Side-chain changes in a minibinder against 5-carboxymethyl-2-hydroxymuconate Delta-isomerase

The starting design is a 64-residue, three-helix minibinder that lays its first two helices against 5-carboxymethyl-2-hydroxymuconate Delta-isomerase from Limnobacter. All structures and binding effects described here are predicted by computation, and none is an experimental finding.

Target sequence: MPHVTVEYSSNLSTLDVPWVLYKLNQCLVDLDIFQESDIKTRAYRADPFLIGLQDEAVEHAFFVVRVEMLSGRERAVKVQVGQALLRTLEVLRIGLPEVTTQLTVQVQEIEPEIYFKSYTTGD

Starting design: SKEEEIFRNFMRQVENLIAYAEENPDMSREEFLREFRSIVGFVMRRGKKAGTEALEILEKYAGL

Predicted starting complex, target first:
Amino acid sequence: MPHVTVEYSSNLSTLDVPWVLYKLNQCLVDLDIFQESDIKTRAYRADPFLIGLQDEAVEHAFFVVRVEMLSGRERAVKVQVGQALLRTLEVLRIGLPEVTTQLTVQVQEIEPEIYFKSYTTGD
Amino acid sequence: SKEEEIFRNFMRQVENLIAYAEENPDMSREEFLREFRSIVGFVMRRGKKAGTEALEILEKYAGL
Repeated sequence: MPHVTVEYSSNLSTLDVPWVLYKLNQCLVDLDIFQESDIKTRAYRADPFLIGLQDEAVEHAFFVVRVEMLSGRERAVKVQVGQALLRTLEVLRIGLPEVTTQLTVQVQEIEPEIYFKSYTTGD
Repeated sequence: SKEEEIFRNFMRQVENLIAYAEENPDMSREEFLREFRSIVGFVMRRGKKAGTEALEILEKYAGL
């Protein structure tokens, strides 16, 4: 662990998804609390999507990051993870002109005793 | 070409970083250079020629 899931509204049409995933992984590597090869990110484009009732003249978008990590870390570490990821999204300037984009990060914990992992190799 | 596309993406990523820094004056030079190096590192993983050109640009900027 960790597993990282990105979900974003399809109107973010100029999003460089490979670059975003790289930066999220770089952020988590730089925290020095995870093994690099354990960090697995994926992105899903939400189409169709709806935000509120669309009653406003301003176009809206969302960009959501969910990090699943094993429980047992101090609260300050979990807060650090969430804040670092949010800062990363801000530096990336996720969004478009004339679009109000909500950036969110959620940290979820998984019980270690019910998380199972194995390897297969190509040799 | 793939190398040209990688380099165009590099330039867009740098432009976004510059725009962020202009809007956020509390971003230190050290933070800016860290982000710039991250962009170059990504480009170098994607294409050798584009990565070499990106690195040269970073070195000129940081050498000021």

On binder helix 1, Arg12 and Gln13 hydrogen-bond to a target loop at Thr14 and Asp16, while Tyr20 lies among target Arg87, Glu90, Val91 and Arg93. Helix 2 sets Ile39 and Phe42 against target Trp19. Binder Glu23, Glu31 and Glu35 form salt bridges with target Arg93, Arg87 and Lys23, respectively. Mutations are always in the binder, each set being made on the best design so far.

The first mutant combines Leu17 to Lys, Ser38 to Ala and Gly41 to Leu. Ser38 hydrogen-bonds to target Lys23, while Leu17 and Gly41 only graze target Val91 and Tyr22, respectively. The mutant scores far below the starting design and cannot be placed reliably on the target. A lost hydroxyl, a new charge or added bulk could each be responsible.

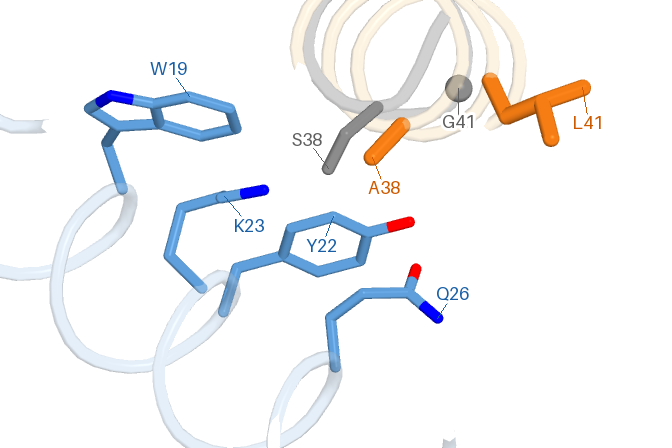
Ser38 to Ala and Gly41 to Leu are overlaid on the earlier pose, with old side chains gray, new ones orange and target Trp19, Tyr22, Lys23 and Gln26 blue. In every panel, a dashed line is a polar contact in that particular model; only those that persist from model to model count as bonds in the text.

Tyr20 to Leu and Phe42 to Leu replace an aromatic residue on each contact helix. Tyr20 hydrogen-bonds to target Arg87 and rests against Glu90, Val91 and Arg93, and Phe42 covers target Pro18, Trp19 and Tyr22. The pair is expected to reduce affinity sharply. No dependable binding mode emerges, suggesting that leucine cannot replace the broad surface of at least one ring.

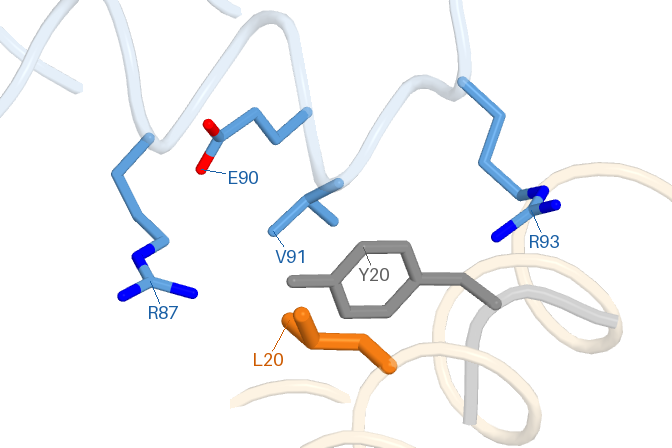
Tyr20 to Leu is shown with target Arg87, Glu90, Val91 and Arg93.

Glu5 to Arg reverses a charge early in helix 1, at a position with no persistent target contact. It scores about level with the starting design, which is retained. Arg5 also makes no lasting contact, and the hydrogen bond from binder Tyr20 to target Arg87 disappears without evident cost.

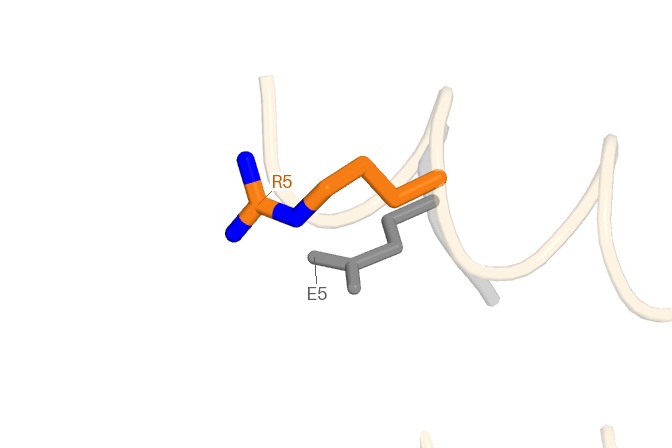
Glu5 to Arg is shown with no target residue near enough to draw.

Tyr20 to Glu changes the ring beside target Glu90 and Val91, and the accompanying Arg46 to Leu changes a helix 2 residue that brushes target Pro18. Together they score far below the starting design, leaving the binder's placement uncertain. Glutamate would remove the ring and bring a negative charge near target Glu90, although Leu46 may also contribute.

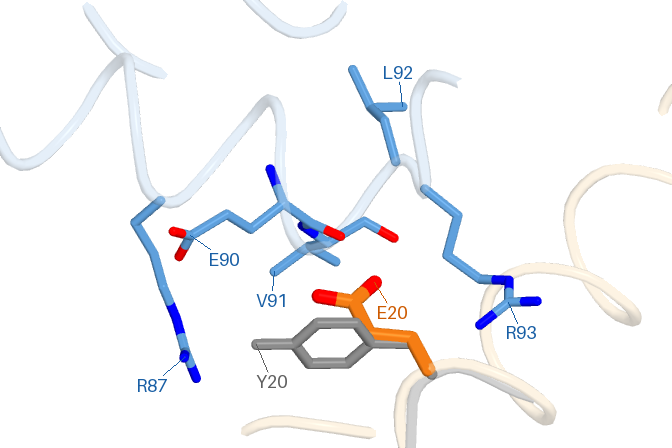
Tyr20 to Glu is overlaid on the earlier pose beside target Arg87, Glu90, Val91, Leu92 and Arg93.

Gln13 to Asn shortens the helix 1 amide that hydrogen-bonds to target Asp16 and touches Trp19. This mutation is expected to enhance affinity and is carried forward. Asn13 keeps both interactions, and binder Arg12 now also leans on target Thr14. The shorter side chain may let the helix settle more snugly against this loop.

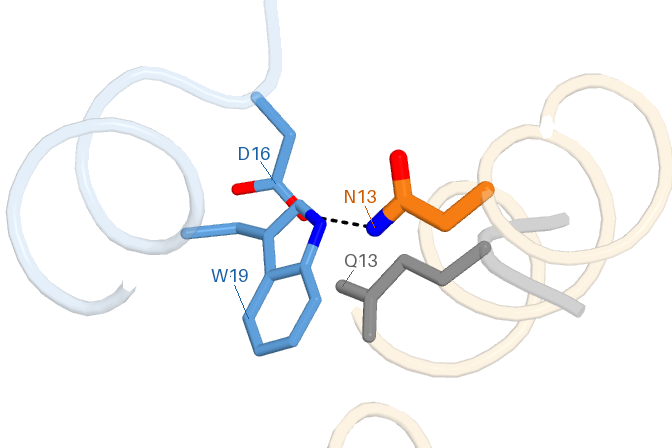
Gln13 to Asn is shown with target Asp16 and Trp19.

Ile39 to Gln replaces a branched hydrophobic residue on helix 2 that lies against target Trp19. The mutant scores above the Asn13 design and becomes the best design so far. Gln39 touches the same tryptophan, so the contacts do not explain the gain. One possibility is that isoleucine, which branches next to the backbone, crowds the ring.

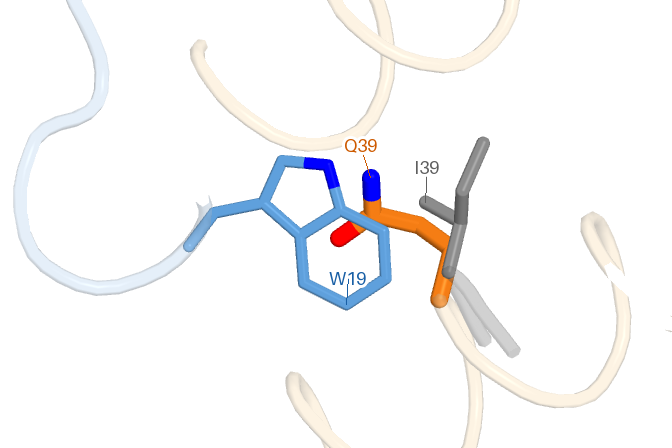
Ile39 to Gln is shown beside target Trp19.

Gln39 to Pro alters the same contact with target Trp19. A large reduction in affinity is expected, and Gln39 stays. The complex has no well-defined arrangement, probably because proline, lacking a backbone amide hydrogen, disrupts helix 2 where it meets the target.

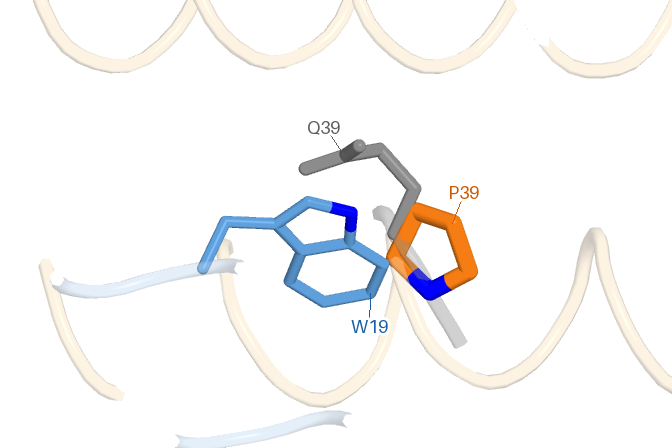
Gln39 to Pro is shown beside target Trp19.

Arg12 to Met removes a charged side chain that rests on target Thr14 and hydrogen-bonds to its backbone. Predicted affinity is essentially unchanged, and the mutation is not kept. Met12 retains the packing without the hydrogen bond, while binder Ser38 gains a bond to target Gln26. The bond to Thr14 may be dispensable, or the new one may offset its loss.

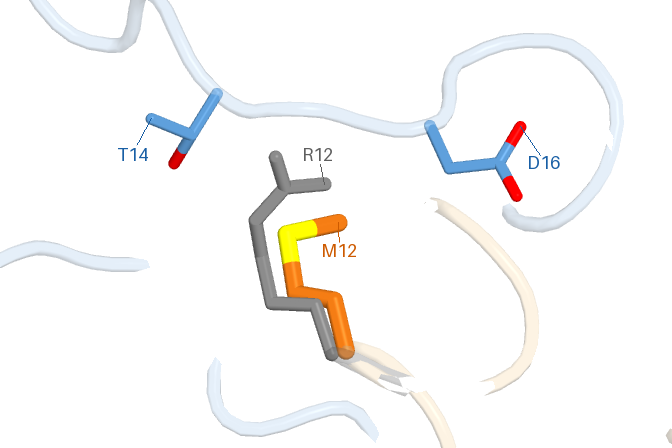
Arg12 to Met is shown with target Thr14 and Asp16.

The next mutant joins Asn9 to Lys and Arg12 to Gln on helix 1 with Gln39 to Ala on helix 2. The old residues contact target Asp16, Thr14 and Trp19, respectively. It scores above the best design so far, and all three mutations are carried forward. Lys9 lies against target Asp16, Gln12 hydrogen-bonds to the Thr14 backbone, and Ala39 still reaches Trp19. Elsewhere, binder Glu35 picks up contact with target Val91, binder Ser38 bonds to target Gln26, and binder Arg46 leaves target Pro18. Lysine may complement the aspartate's charge, and the small, helix-favoring alanine may fit better against the tryptophan, but this mutant cannot separate those effects.

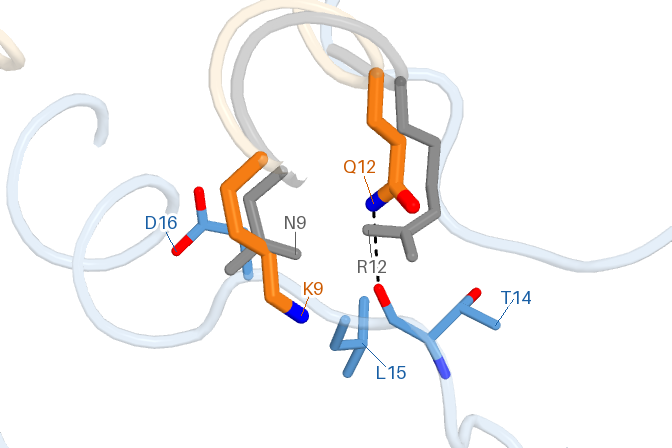
Asn9 to Lys and Arg12 to Gln are shown with target Thr14, Leu15 and Asp16.

Ala39 to Gln, at the contact with target Trp19, is paired with Ala62 to Met, at a helix 3 position that does not consistently reach the target. The combination is expected to reduce affinity and is dropped. Gln39 still meets Trp19 and Met62 finds no partner, which makes position 39 the likelier cause.

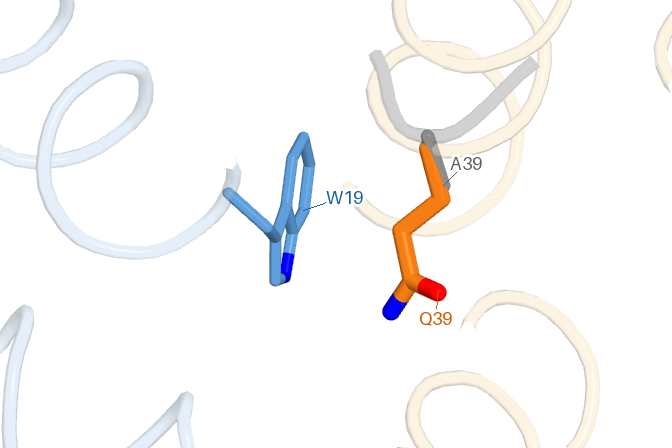
Ala39 to Gln, from the mutant containing Met62, is shown with target Trp19.

Another mutant combines Ala39 to Gln with Ala19 to Leu and Thr52 to Val. Ala39 touches target Trp19, Ala19 on helix 1 touches target Arg93, and Thr52 sits in a loop without stable target contact. The result scores below the best design so far. Leu19 and Gln39 keep the same partners and Val52 gains none, so the contacts leave the decline unexplained.

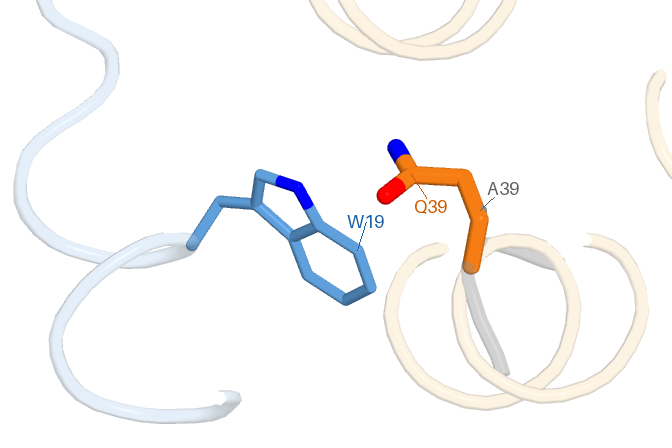
Ala39 to Gln, from the mutant containing Leu19 and Val52, is shown with target Trp19.

Ala39 to Gln is then made alone, changing only the small side chain against target Trp19. It scores far below the alanine design, even though Gln39 both touches Trp19 and hydrogen-bonds to it. This isolates a preference for alanine and suggests that a close fit matters more here than an extra polar bond. Why the penalty is milder in the two preceding combinations is unclear.

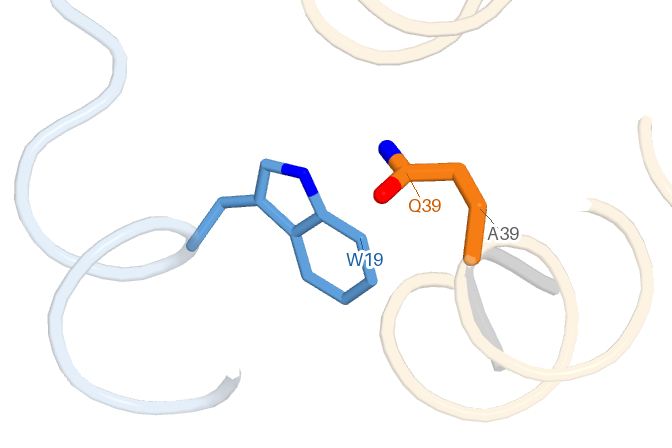
Ala39 to Gln alone is shown with target Trp19.

Ala19 to Leu, beside target Arg93, is now paired with Gly47 to Ala, at a helix 2 position without sustained target contact. The pair is expected to enhance affinity, and both mutations are kept. Leu19 rests on Arg93, Ala47 makes no regular contact, and binder Arg46 gains a salt bridge to target Asp16. Leucine may cover more of the target arginine's nonpolar stem, and alanine may steady the helix next to Arg46. Neither can be credited alone, particularly as Leu19 also appears in an unfavorable combination.

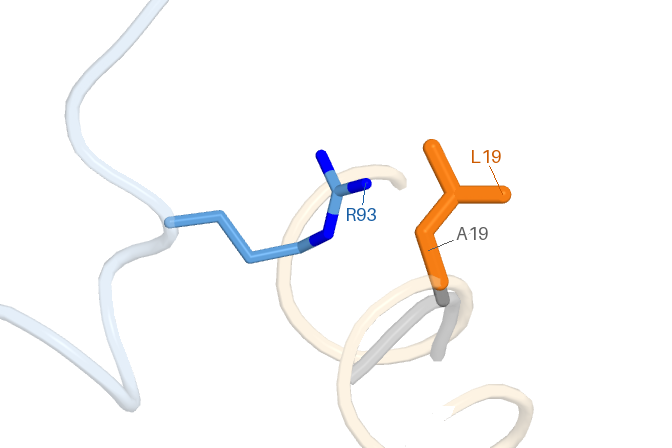
Ala19 to Leu is shown beside target Arg93.

Tyr20 to Phe removes the hydroxyl from the residue that hydrogen-bonds to target Arg87. The mutant scores on a par with the best design so far, and tyrosine is retained. Phe20 loses the bond but contacts target Arg87, Glu90, Val91 and Arg93, implying that the ring does most of the work.

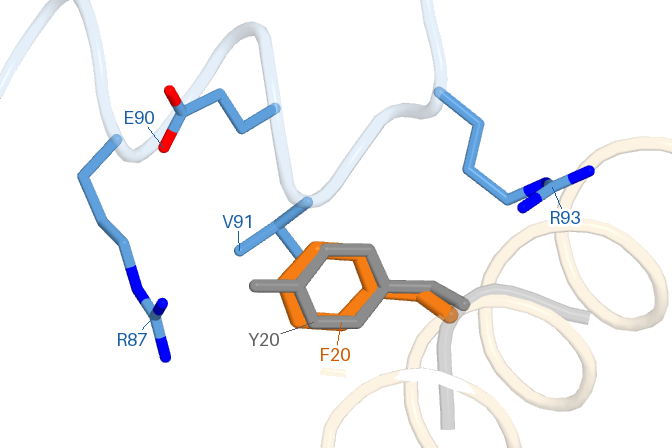
Tyr20 to Phe is shown with target Arg87, Glu90, Val91 and Arg93.

Asn13 to Phe and Ser38 to Asn change two small polar residues. Asn13 hydrogen-bonds to target Asp16 and touches Trp19, while Ser38 bonds to target Lys23 and Gln26. This mutant is expected to reduce affinity greatly, and no trustworthy model of its complex results. Both replacements are larger, and phenylalanine cannot supply the bond to Asp16, so either site could account for the loss.

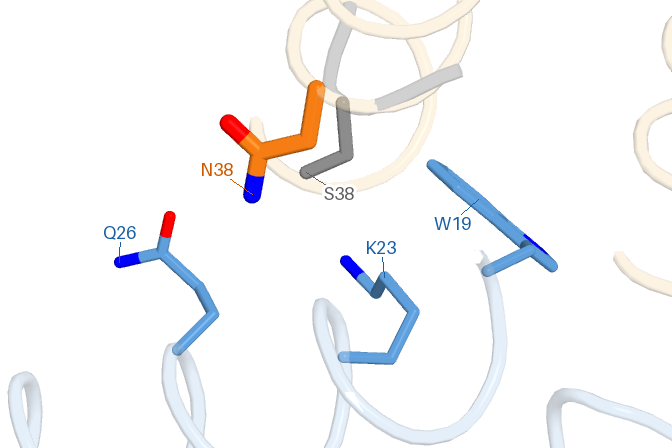
Ser38 to Asn is shown with target Trp19, Lys23 and Gln26.

Glu35 to Gln, Ala39 to Trp and Arg46 to Asn all fall on helix 2. Glu35 and Arg46 form salt bridges with target Lys23 and Asp16, flanking the contact between Ala39 and target Trp19. The mutant scores far below the best design so far, and its position on the target is unresolved. Removing both charges while putting a large ring in alanine's place offers several plausible causes, none of them isolated.

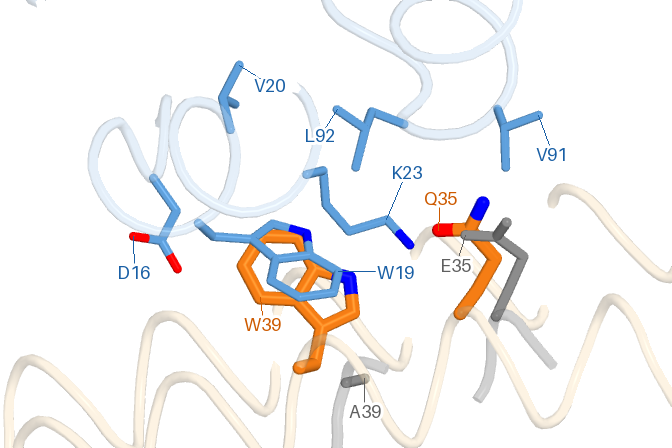
Ala39 to Trp and Glu35 to Gln are overlaid on the earlier pose near target Asp16, Trp19, Lys23 and Val91.

Leu19 to Trp enlarges a binder side chain lying against target Arg93. Little change in affinity is expected, and leucine stays. The new ring meets the same arginine, so this position appears to accept extra bulk without benefiting from it.

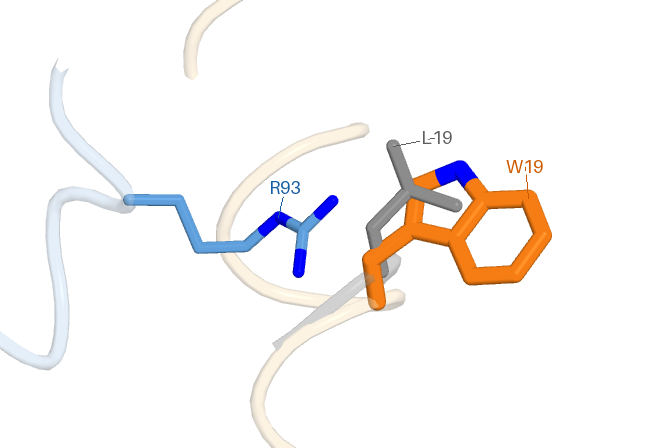
Binder Leu19 to Trp is shown beside target Arg93.

Phe42 to His changes the helix 2 ring that spans target Pro18, Trp19 and Tyr22. This single mutation scores far below the best design so far. His42 keeps contact with Pro18 and Trp19 but loses Tyr22. A smaller, more polar ring probably covers this hydrophobic patch poorly.

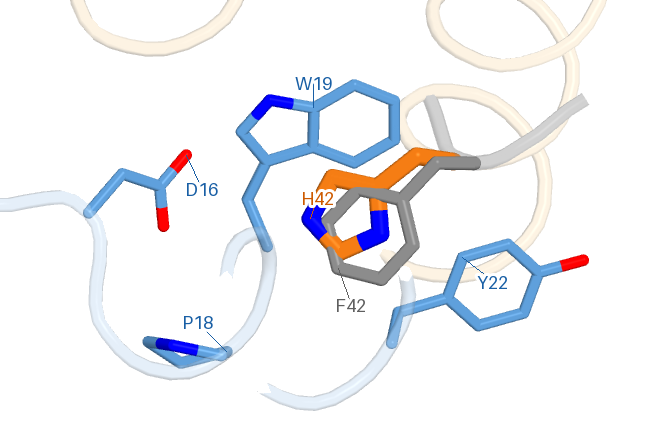
Phe42 to His is shown with target Asp16, Pro18, Trp19 and Tyr22.

Gln12 to Arg and Tyr20 to Phe alter residues that hydrogen-bond to the target's Thr14 backbone and Arg87, respectively. The pair scores about the same as the best design so far and is not adopted. Arg12 only skims Thr14, while Phe20 stays against target Arg87, Glu90, Val91 and Arg93. Neither hydrogen bond appears essential.

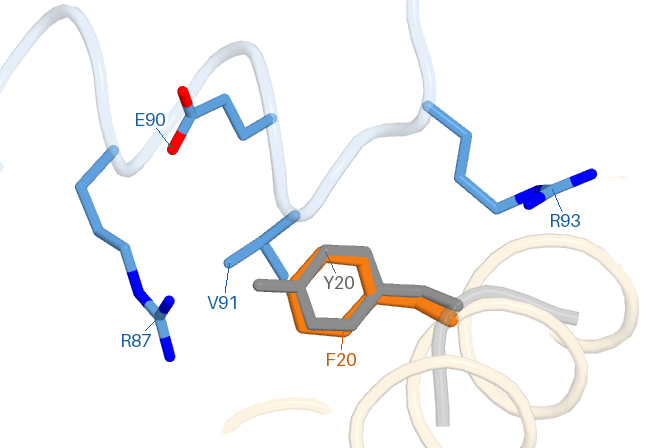
Tyr20 to Phe, from the mutant containing Arg12, is shown with target Arg87, Glu90, Val91 and Arg93.

The best design overall carries Asn9 to Lys, Arg12 to Gln, Gln13 to Asn, Ala19 to Leu, Ile39 to Ala and Gly47 to Ala. It scores far above the starting design, and its interface is predicted with confidence.

Final design: SKEEEIFRKFMQNVENLILYAEENPDMSREEFLREFRSAVGFVMRRAKKAGTEALEILEKYAGL

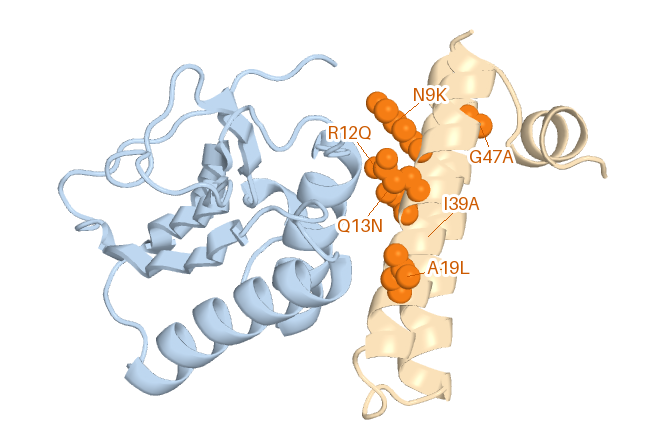
The final complex shows the target in pale blue and the binder in pale orange, with side chains that differ from the start as orange spheres.

The predictions favor a binder that fits closely around target Trp19, with a small alanine at binder position 39, a phenylalanine at 42 reaching across to target Pro18 and Tyr22, and a short amide at 13 bonding to target Asp16. They also appear to favor an aromatic ring at binder position 20, where tyrosine and phenylalanine serve about equally. Binder positions 12 and 19 are more permissive. The preferred design surrounds these contacts with hydrogen bonds from Ser38 and salt bridges from Glu23, Glu31, Glu35 and Arg46, although their individual contributions are untested.

The predictions argue against proline or glutamine in place of binder Ala39 and against histidine in place of Phe42. On the weaker evidence of combined mutations, they also discourage removing the ring at position 20, adding bulk at 13, 38 or 39, and neutralizing the binder charges that face target Lys23 and Asp16.